# Designing a minibinder for hydroxymethylpyrimidine kinase

The target is a bacterial hydroxymethylpyrimidine kinase.

Target sequence: METTPTLTDAPEVPVVLAIAGHDPSGGAGIHADIEAIVSQGVHPATAITALTVQDTVNVHGFVPSDPKLVIDQSLAVLKDMPVGAIKIGMLGTVELVEAVASVLARYPDIPVVLDPVLVAGGGGSLAENAVAAAIVEHLFPRATIVTPNAHEARVLAPDATDRDQRGQMLSALGAEYVLLKGGDEPGEKVENWLYGVEPPRRFVYERLAGQFHGSGCTLSSAIAGLIAQGSDPVNAVHEGLEYTHQTLMHAAAIGRGQLIPHRLFWADDEGGTDMNDEPPGSSRVH

Starting binder: MSRSARYRIFLGWLRYQLKIFLRISDDEDDDDDDDDDDDDASDSIFASRLERFPKRILYTAHYRFGLNLDSDEIERLISDLIREF

Backbone model:
Amino acid sequence: METTPTLTDAPEVPVVLAIAGHDPSGGAGIHADIEAIVSQGVHPATAITALTVQDTVNVHGFVPSDPKLVIDQSLAVLKDMPVGAIKIGMLGTVELVEAVASVLARYPDIPVVLDPVLVAGGGGSLAENAVAAAIVEHLFPRATIVTPNAHEARVLAPDATDRDQRGQMLSALGAEYVLLKGGDEPGEKVENWLYGVEPPRRFVYERLAGQFHGSGCTLSSAIAGLIAQGSDPVNAVHEGLEYTHQTLMHAAAIGRGQLIPHRLFWADDEGGTDMNDEPPGSSRVH
Amino acid sequence: MSRSARYRIFLGWLRYQLKIFLRISDDEDDDDDDDDDDDDASDSIFASRLERFPKRILYTAHYRFGLNLDSDEIERLISDLIREF
């Protein structure tokens, strides 16, 4: 007979609801969300916004979920479980942005981590711009943390002339915090900038060799898990970045394309490694 | 999965959590070095993080790993693991 916690002394279990797409490769989307949330000691619930056709090389297309189904699934979870944070990933259509916004309006006190995923495959720039505009209009005012990469930030705030102006403009769109990610910029260092504090905070990491599939989902879901655990947003960003970096250091070449982060690195012998001299999945000659 | 196996995996998770916690604490201490007379705010933030950390570990042990550990056992594990670093 296995030992069970006593219900009279057990703390309420923290839950994250992840509203995001399915990636059949397992590198991103709800797979990344589940693994990253579990790694923070939190229960992951999911509502699937789209079924993609993708591998570690390309996205070939997607089928969006029925917006009513996403609403119904989200509300079923929210009524049943003590959801401490909502993570939003790929939405894919304006209708799904609006559907998710209607769910959030009914639960205004739950923190929201918004990963403003813009899908370029098959849809073209007009569809991407329409989704971006809907995200700005309906979701930014509700977001606790928005986590755009540099490309997404340029689409969401196109009139900015430099990074700092862009971060300030994104913050002015209504999000409490904006984490502007630098992983898709060139250079030997990855610079991530958090707006919503004065002065903005900078988090710097060595750029790891290779290309990584699902690092954005990994980060935003880890942040959501930490918030659901009771971390303040700034500390959740810092811990989330540290966690994500470790998943990249342990990443593996599972397919022919991008490396897949090892989100359960802590389950290995010795609880994983954070040694600097053993980079994941690649050898760099120095 | 046996209790022994769940315990080993939990210890791996706890090791990772401790390494992150200590790394972040060191970074924040180094950055905030010169409000000597008004250390109350800095100490309060650090004390709050220390208080929340064992509770987070206890929640995870119970819920995710099915381990009925108490606060004293968690504090002992934390102490033992810190000595390994």
């Amino acid at each position: 007979m296995e030992t069970t916690p006593t219900l009279t002394d057990a703390p309420e279990v923290p839950v994250v609801l992840a509203i995001a797409g399915h990636d059949p490769s397992g590198g991103a989307g709800i797979h990344a969300d589940i693994e990253a949330i579990v790694s923070q000691g939190v229960h992951p619930a999911t509502a699937i916004t789209a079924l993609t056709v993708q591998d570690t090389v390309n996205v070939h297309g997607f089928v969006p979920s029925d917006p009513k189904l996403v609403i119904d699934q989200s509300l079923a979870v929210l009524k049943d479980m003590p959801v401490g944070a909502i993570k939003i990933g790929m939405l894919g259509t304006v209708e799904l942005v609006e559907a998710v916004a209607s769910v959030l309006a009914r639960y205004p006190d739950i923190p929201v981590v918004l990963d403003p995923v813009l899908v370029a495959g098959g849809g073209g720039s007009l569809a991407e711009n329409a989704v971006a505009a809907a995200i700005v209009e309906h979701l930014f005012p509700r977001a606790t943390i928005v986590t755009p990469n540099a490309h997404e930030a340029r689409v969401l705030a196109p009139d900015a002339t430099d990074r700092d102006q862009r971060g300030q403009m994104l913050s002015a769109l209504g999000a409490e915090y904006v984490l502007l990610k630098g992983g898709d910029e060139p250079g030997e260092k990855v610079e991530n900038w958090l707006y919503g504090v004065e002065p903005p905070r900078r988090f710097v990491y060595e750029r790891l060799a290779g290309q990584f599939h699902g690092s954005g989902c990994t980060l935003s879901s880890a942040i959501a898990g930490l918030i659901a655990q009771g971390s303040d947003p700034v500390n959740a960003v810092h811990e989330g970045l540290e966690y994500t970096h470790q998943t990249l250091m342990h990443a593996a070449a599972i397919g022919r394309g991008q490396l897949i982060p090892h989100r359960l690195f802590w389950a290995d012998d010795e609880g994983g490694t954070d040694m600097n001299d053993e980079p994941p999945g690649s050898s760099r000659v120095h | 999965m046996s209790r022994s196996a769940r315990y080993r995996i939990f210890l791996g998770w706890l090791r990772y959590q401790l390494k992150i916690f200590l790394r972040i604490s060191d970074d924040e201490d180094d950055d905030d070095d010169d409000d000597d007379d008004d250390d109350d705010a800095s100490d309060s933030i650090f004390a709050s993080r220390l208080e929340r950390f064992p509770k987070r570990i206890l929640y995870t042990a119970h819920y995710r790993f099915g381990l009925n550990l108490d606060s004293d056992e968690i504090e002992r594990l934390i102490s033992d693991l810190i000595r390994e670093f």

Nothing here is measured in a lab: every structure and outcome is a computed prediction.

1. What do R23K and Y59R do to the starting binder? The predicted effect is large and positive. Where the model could not place the binder reliably before, K23 now forms a salt bridge with target E242, while R59 lies against target P11 and P14 and hydrogen bonds to Q229. Either substitution could be responsible, and both go into the parent, the best design so far, on which new variants are built.

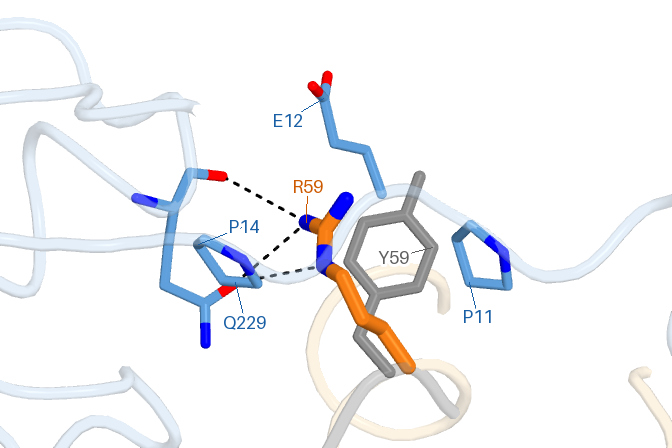
Y59R beside target P11, P14 and Q229, with the old side chain gray, the new one orange and target residues blue. In every panel, a dashed line is a polar contact in that particular model; the text counts only contacts that most of the models share.

2. How does R59L fare? It scores below the parent. Leucine still meets the target's prolines but cannot hydrogen bond to Q229, which suggests that arginine's polar tip matters along with its hydrocarbon stem. R59 stays.

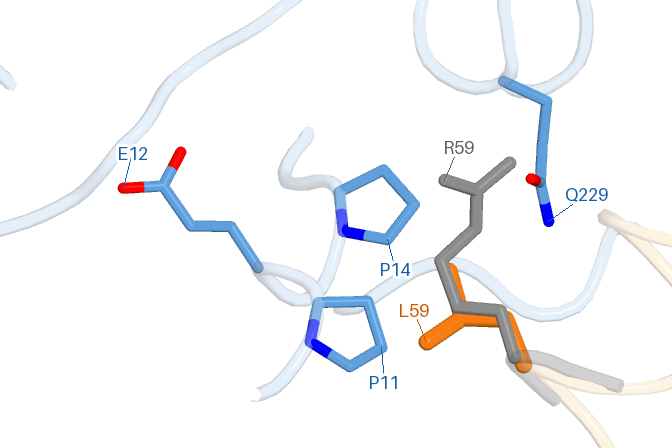
R59L near target P11, P14 and Q229.

3. What happens with R64L? It is predicted to boost binding and is carried forward. Leucine keeps arginine's contact with target V38 and gives up a hydrogen bond to the backbone of V42, while binder Y63 gains contact with target G41. This largely nonpolar patch may prefer an uncharged neighbor.

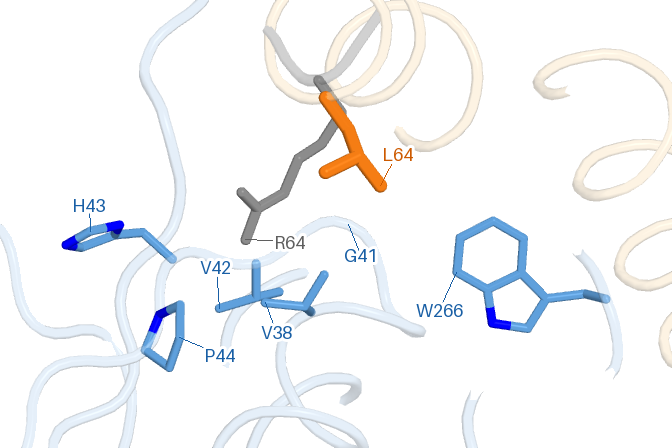
R64L among target V38, G41, V42 and W266.

4. What if H62V, Y63F and F65V come together? The variant is far less likely to bind, by the model, and is dropped. V62 sits more firmly on target P11 than histidine did, but F63 lacks tyrosine's hydrogen bond to target H43, and V65 loses phenylalanine's contact with target W266. The binder also shifts. Either loss is a plausible cause, though neither is isolated.

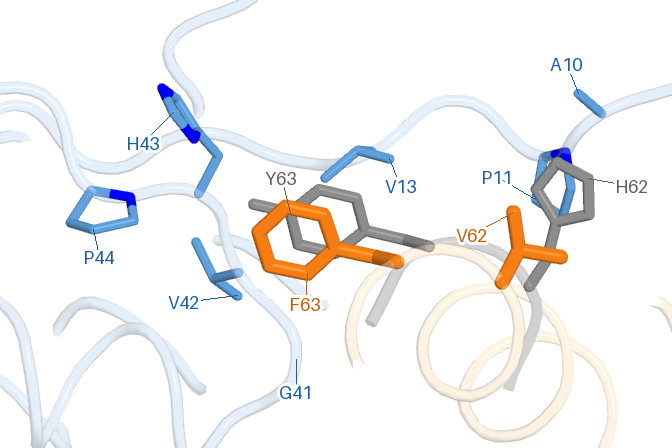
Y63F and H62V with target A10, P11, V13 and H43.

5. Does R56H make a difference? It scores about level with the parent, which keeps R56. Histidine stays against target Q229 and trades the salt bridge with target E239 for a hydrogen bond to the backbone of Q40. The new bond may offset the lost one.

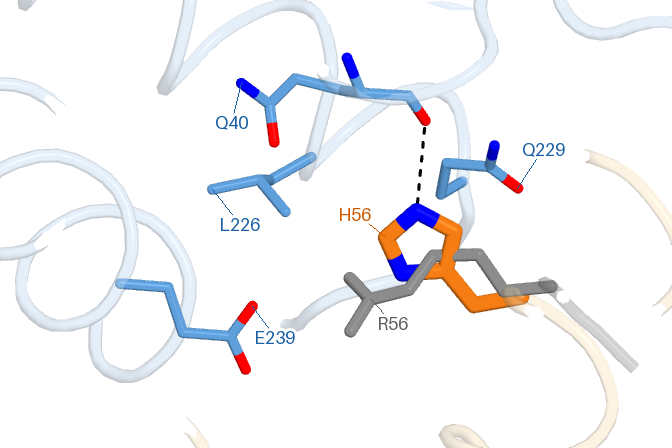
R56H with target Q40, Q229 and E239.

6. What about R56L? This substitution is predicted to diminish binding and is not kept. Leucine also touches target Q229 and loses the E239 salt bridge, but its side chain offers no polar bond in exchange. The binder moves, breaking the bonds from its R52 to target D232 and from its R59 to the target's Q229 backbone, so the cost may be spread beyond position 56.

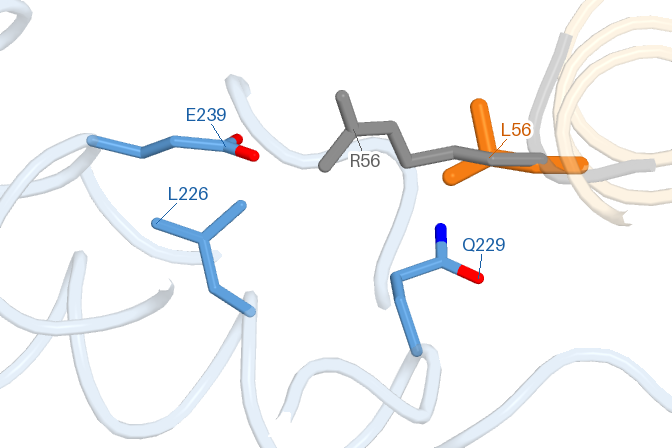
R56L beside target L226, Q229 and E239.

7. How do D27L and R56V perform as a pair? The predicted effect is neutral, and the parent stands. L27 removes a negative charge near target E242 but only grazes H238, where aspartate made fuller contact. V56 keeps target Q229 and loses the E239 salt bridge, much as leucine did. Relief of repulsion might balance that loss, or valine may simply be better tolerated.

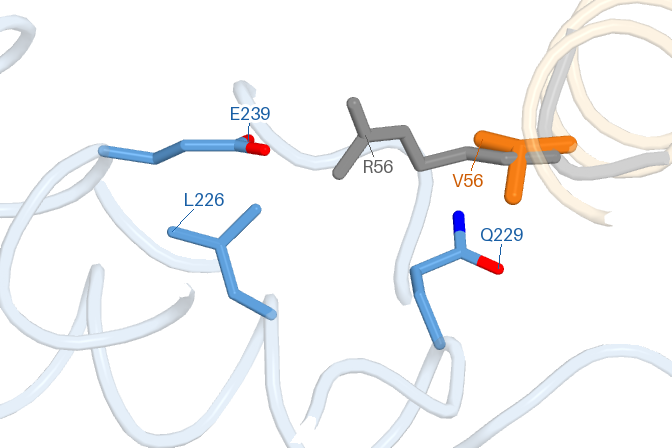
R56V next to target L226, Q229 and E239.

8. What comes of combining K23R, R56N and Y63M? The variant scores far below the parent and is set aside. R23 preserves the salt bridge to target E242, but N56 has none to E239. M63 remains against target V13 and G41 while losing H43, hydrogen bond included. Since the E239 bridge can be lost without penalty in other variants, the missing tyrosine is a reasonable suspect.

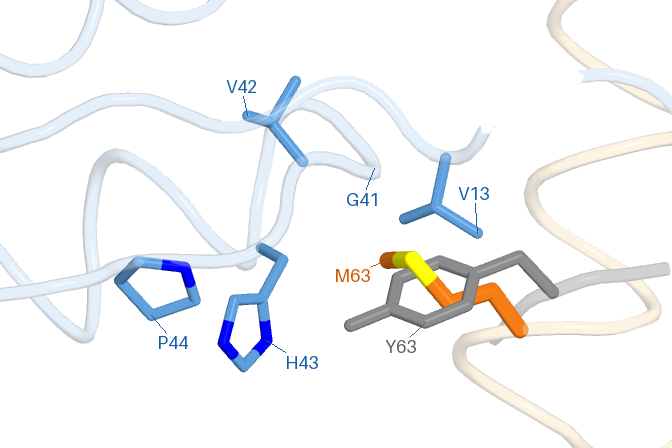
Y63M with target V13, G41, V42 and H43.

9. Where do E28Q and Y63Q lead? The result is expected to be a much weaker binder, so neither is retained. Q28 swaps a salt bridge with target R201 for a hydrogen bond to N235. Q63 holds on to target V13 but lets go of G41 and H43. A flexible amide seems a poor stand-in for the broad tyrosine ring, although the lost charge pair could contribute too.

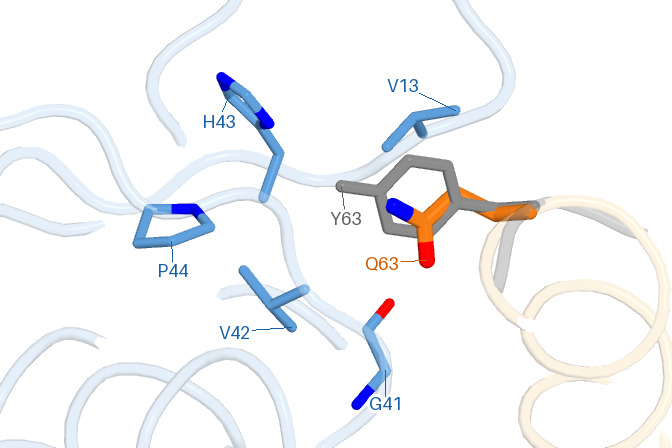
Y63Q near target V13, G41 and H43.

10. What is the effect of R49P, R56K and Y63V? It is predicted to be negative, and the parent is unchanged. P49 loses arginine's hydrogen bond to target N235, and proline tends to disturb helices. K56 preserves the salt bridge to target E239, while V63 keeps only V13 of tyrosine's target partners. The binder shifts, and the contacts do not explain why this variant suffers less than the earlier ones lacking Y63.

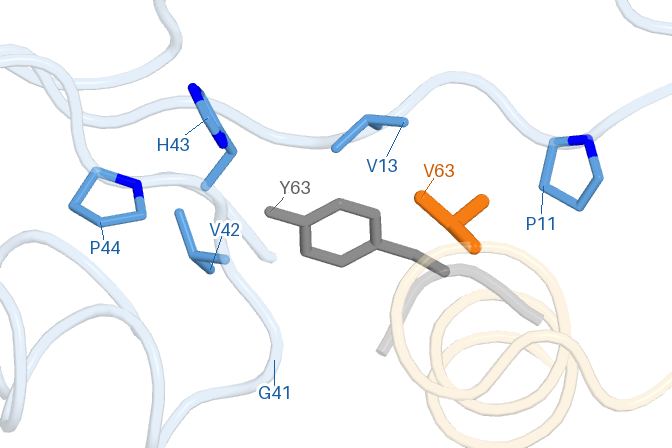
Y63V beside target V13, G41 and H43.

11. Do D26A and L64Q change the picture? By the model, this variant is about as likely to bind as the parent, and it is not adopted. Position 26 has no stable contact either way. Q64 replaces leucine's nonpolar contact with target V38 by a hydrogen bond to that residue's backbone, and also touches G41. This hints that R64L helps more by removing arginine than by supplying leucine specifically.

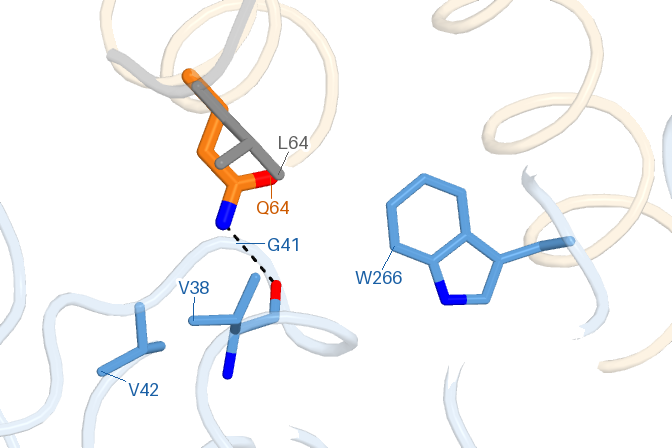
L64Q with target V38, G41 and W266.

12. How does a variant with I20V, D27E and R49V compare? It scores about the same as the parent and goes no further. V20 meets target E239 and E242 as isoleucine did. E27 gains a hydrogen bond to target H238 while remaining near the like charge of E242, and V49 loses hold of target N235. The binder shifts, and small gains and losses may cancel.

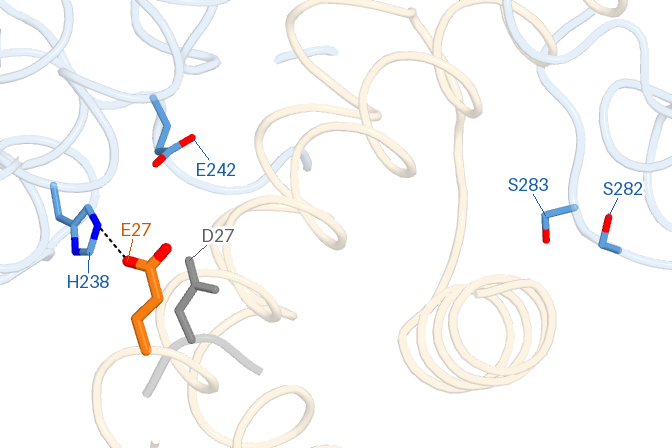
D27E near target H238 and E242.

13. What does K19M do? Predicted binding is essentially unchanged, so K19 stays. Lysine has no lasting contact with the target, whereas methionine reaches target Q246. An added contact is not necessarily a useful one.

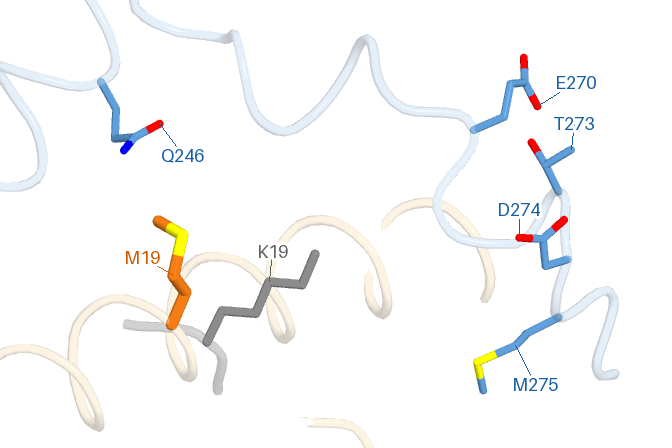
K19M beside target Q246, E270 and D274.

14. And K19E, at the same position? The predicted effect is again neutral, and the substitution is left out. Glutamate, like lysine, finds no regular partner on the target, so this position appears tolerant of positive, neutral and negative side chains.

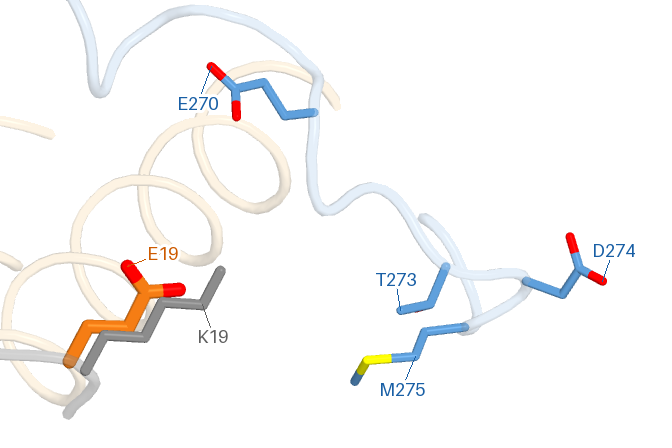
K19E with target E270, T273 and D274.

15. What follows from Q17F, I24V and D27E? The variant is expected to be a stronger binder and becomes the parent. Where glutamine only brushed target S39, F17 nestles against S39, Y243 and W266. V24 retains isoleucine's contacts with target H238 and E239, and E27 adds a hydrogen bond to H238. As the binder shifts, its E28 also bonds to H238, its D31 pairs with target R201, and its L64 reaches target W266. An aromatic ring among aromatic neighbors is an appealing explanation, especially as the earlier variant with D27E brings no gain, but F17 is not tested alone.

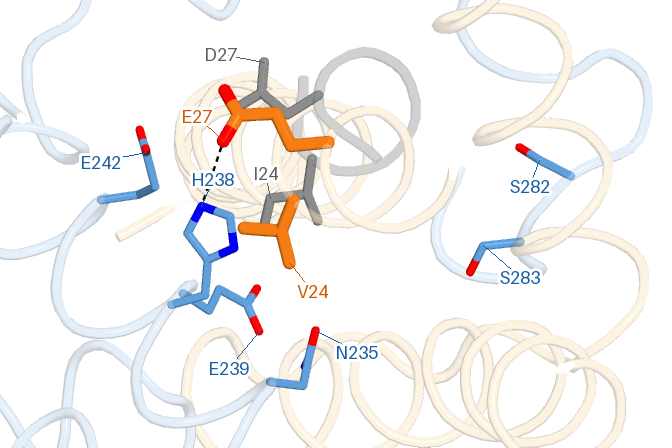
I24V and D27E with target H238, E239 and E242.

16. How does R56H behave in this parent? It scores below the parent and is rejected. Histidine again exchanges the salt bridge to target E239 for a bond to the Q40 backbone, and now hydrogen bonds to Q229 too. This time, however, the binder moves and its F17 comes away from target S39, Y243 and W266. A substitution tolerated earlier may become costly when it disrupts newly gained contacts.

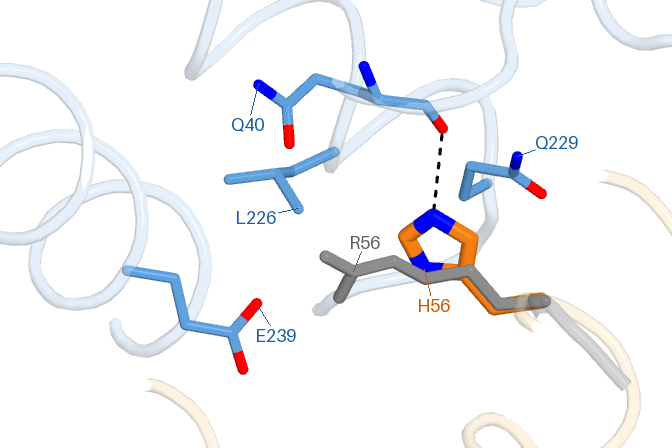
R56H among target Q40, L226, Q229 and E239.

17. What if R56H is paired with D70T? The pair is predicted to diminish binding, and neither is kept. Position 70, in a binder loop, makes no stable target contact before or after. H56 bonds to the target's Q40 backbone and loses E239, and binder F17 again parts from its neighbors. The resemblance to R56H alone points to histidine as the cause.

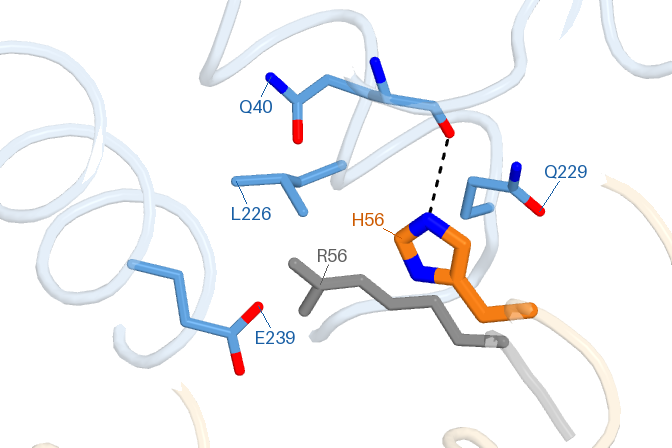
R56H beside target Q40, Q229 and E239.

The best design overall is variant 15, which scores far above the start and carries Q17F, R23K, I24V, D27E, Y59R and R64L.

Final binder: MSRSARYRIFLGWLRYFLKIFLKVSDEEDDDDDDDDDDDDASDSIFASRLERFPKRILRTAHYLFGLNLDSDEIERLISDLIREF

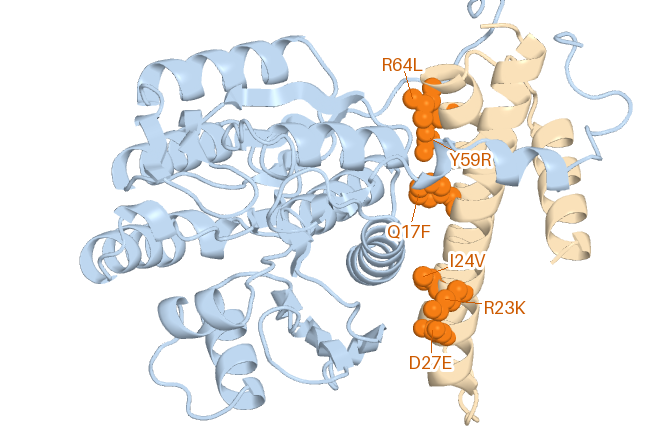
The final complex, with the target pale blue, the binder pale orange and side chains that differ from the start as orange spheres.

So what does this target want? The predictions favor aromatic and nonpolar side chains around target W266, supplied by binder W13, Y16, F17, L64 and F65. They also favor tyrosine at binder position 63, where it covers target V13 and G41 and hydrogen bonds to H43. Every variant replacing it scores lower, though each carries other substitutions too.

Elsewhere, the modelled interface relies on long, charged side chains. Binder R59 spans the target's P11, P14 and Q229, while binder R56 and K23 pair with target E239 and E242. Acidic residues at binder positions 27, 28 and 31 engage the target's H238 and R201 region. Positions 19 and 26 appear more forgiving.

The predictions argue against arginine at binder position 64, leucine at 56 or 59, and histidine at 56 once F17 is in place.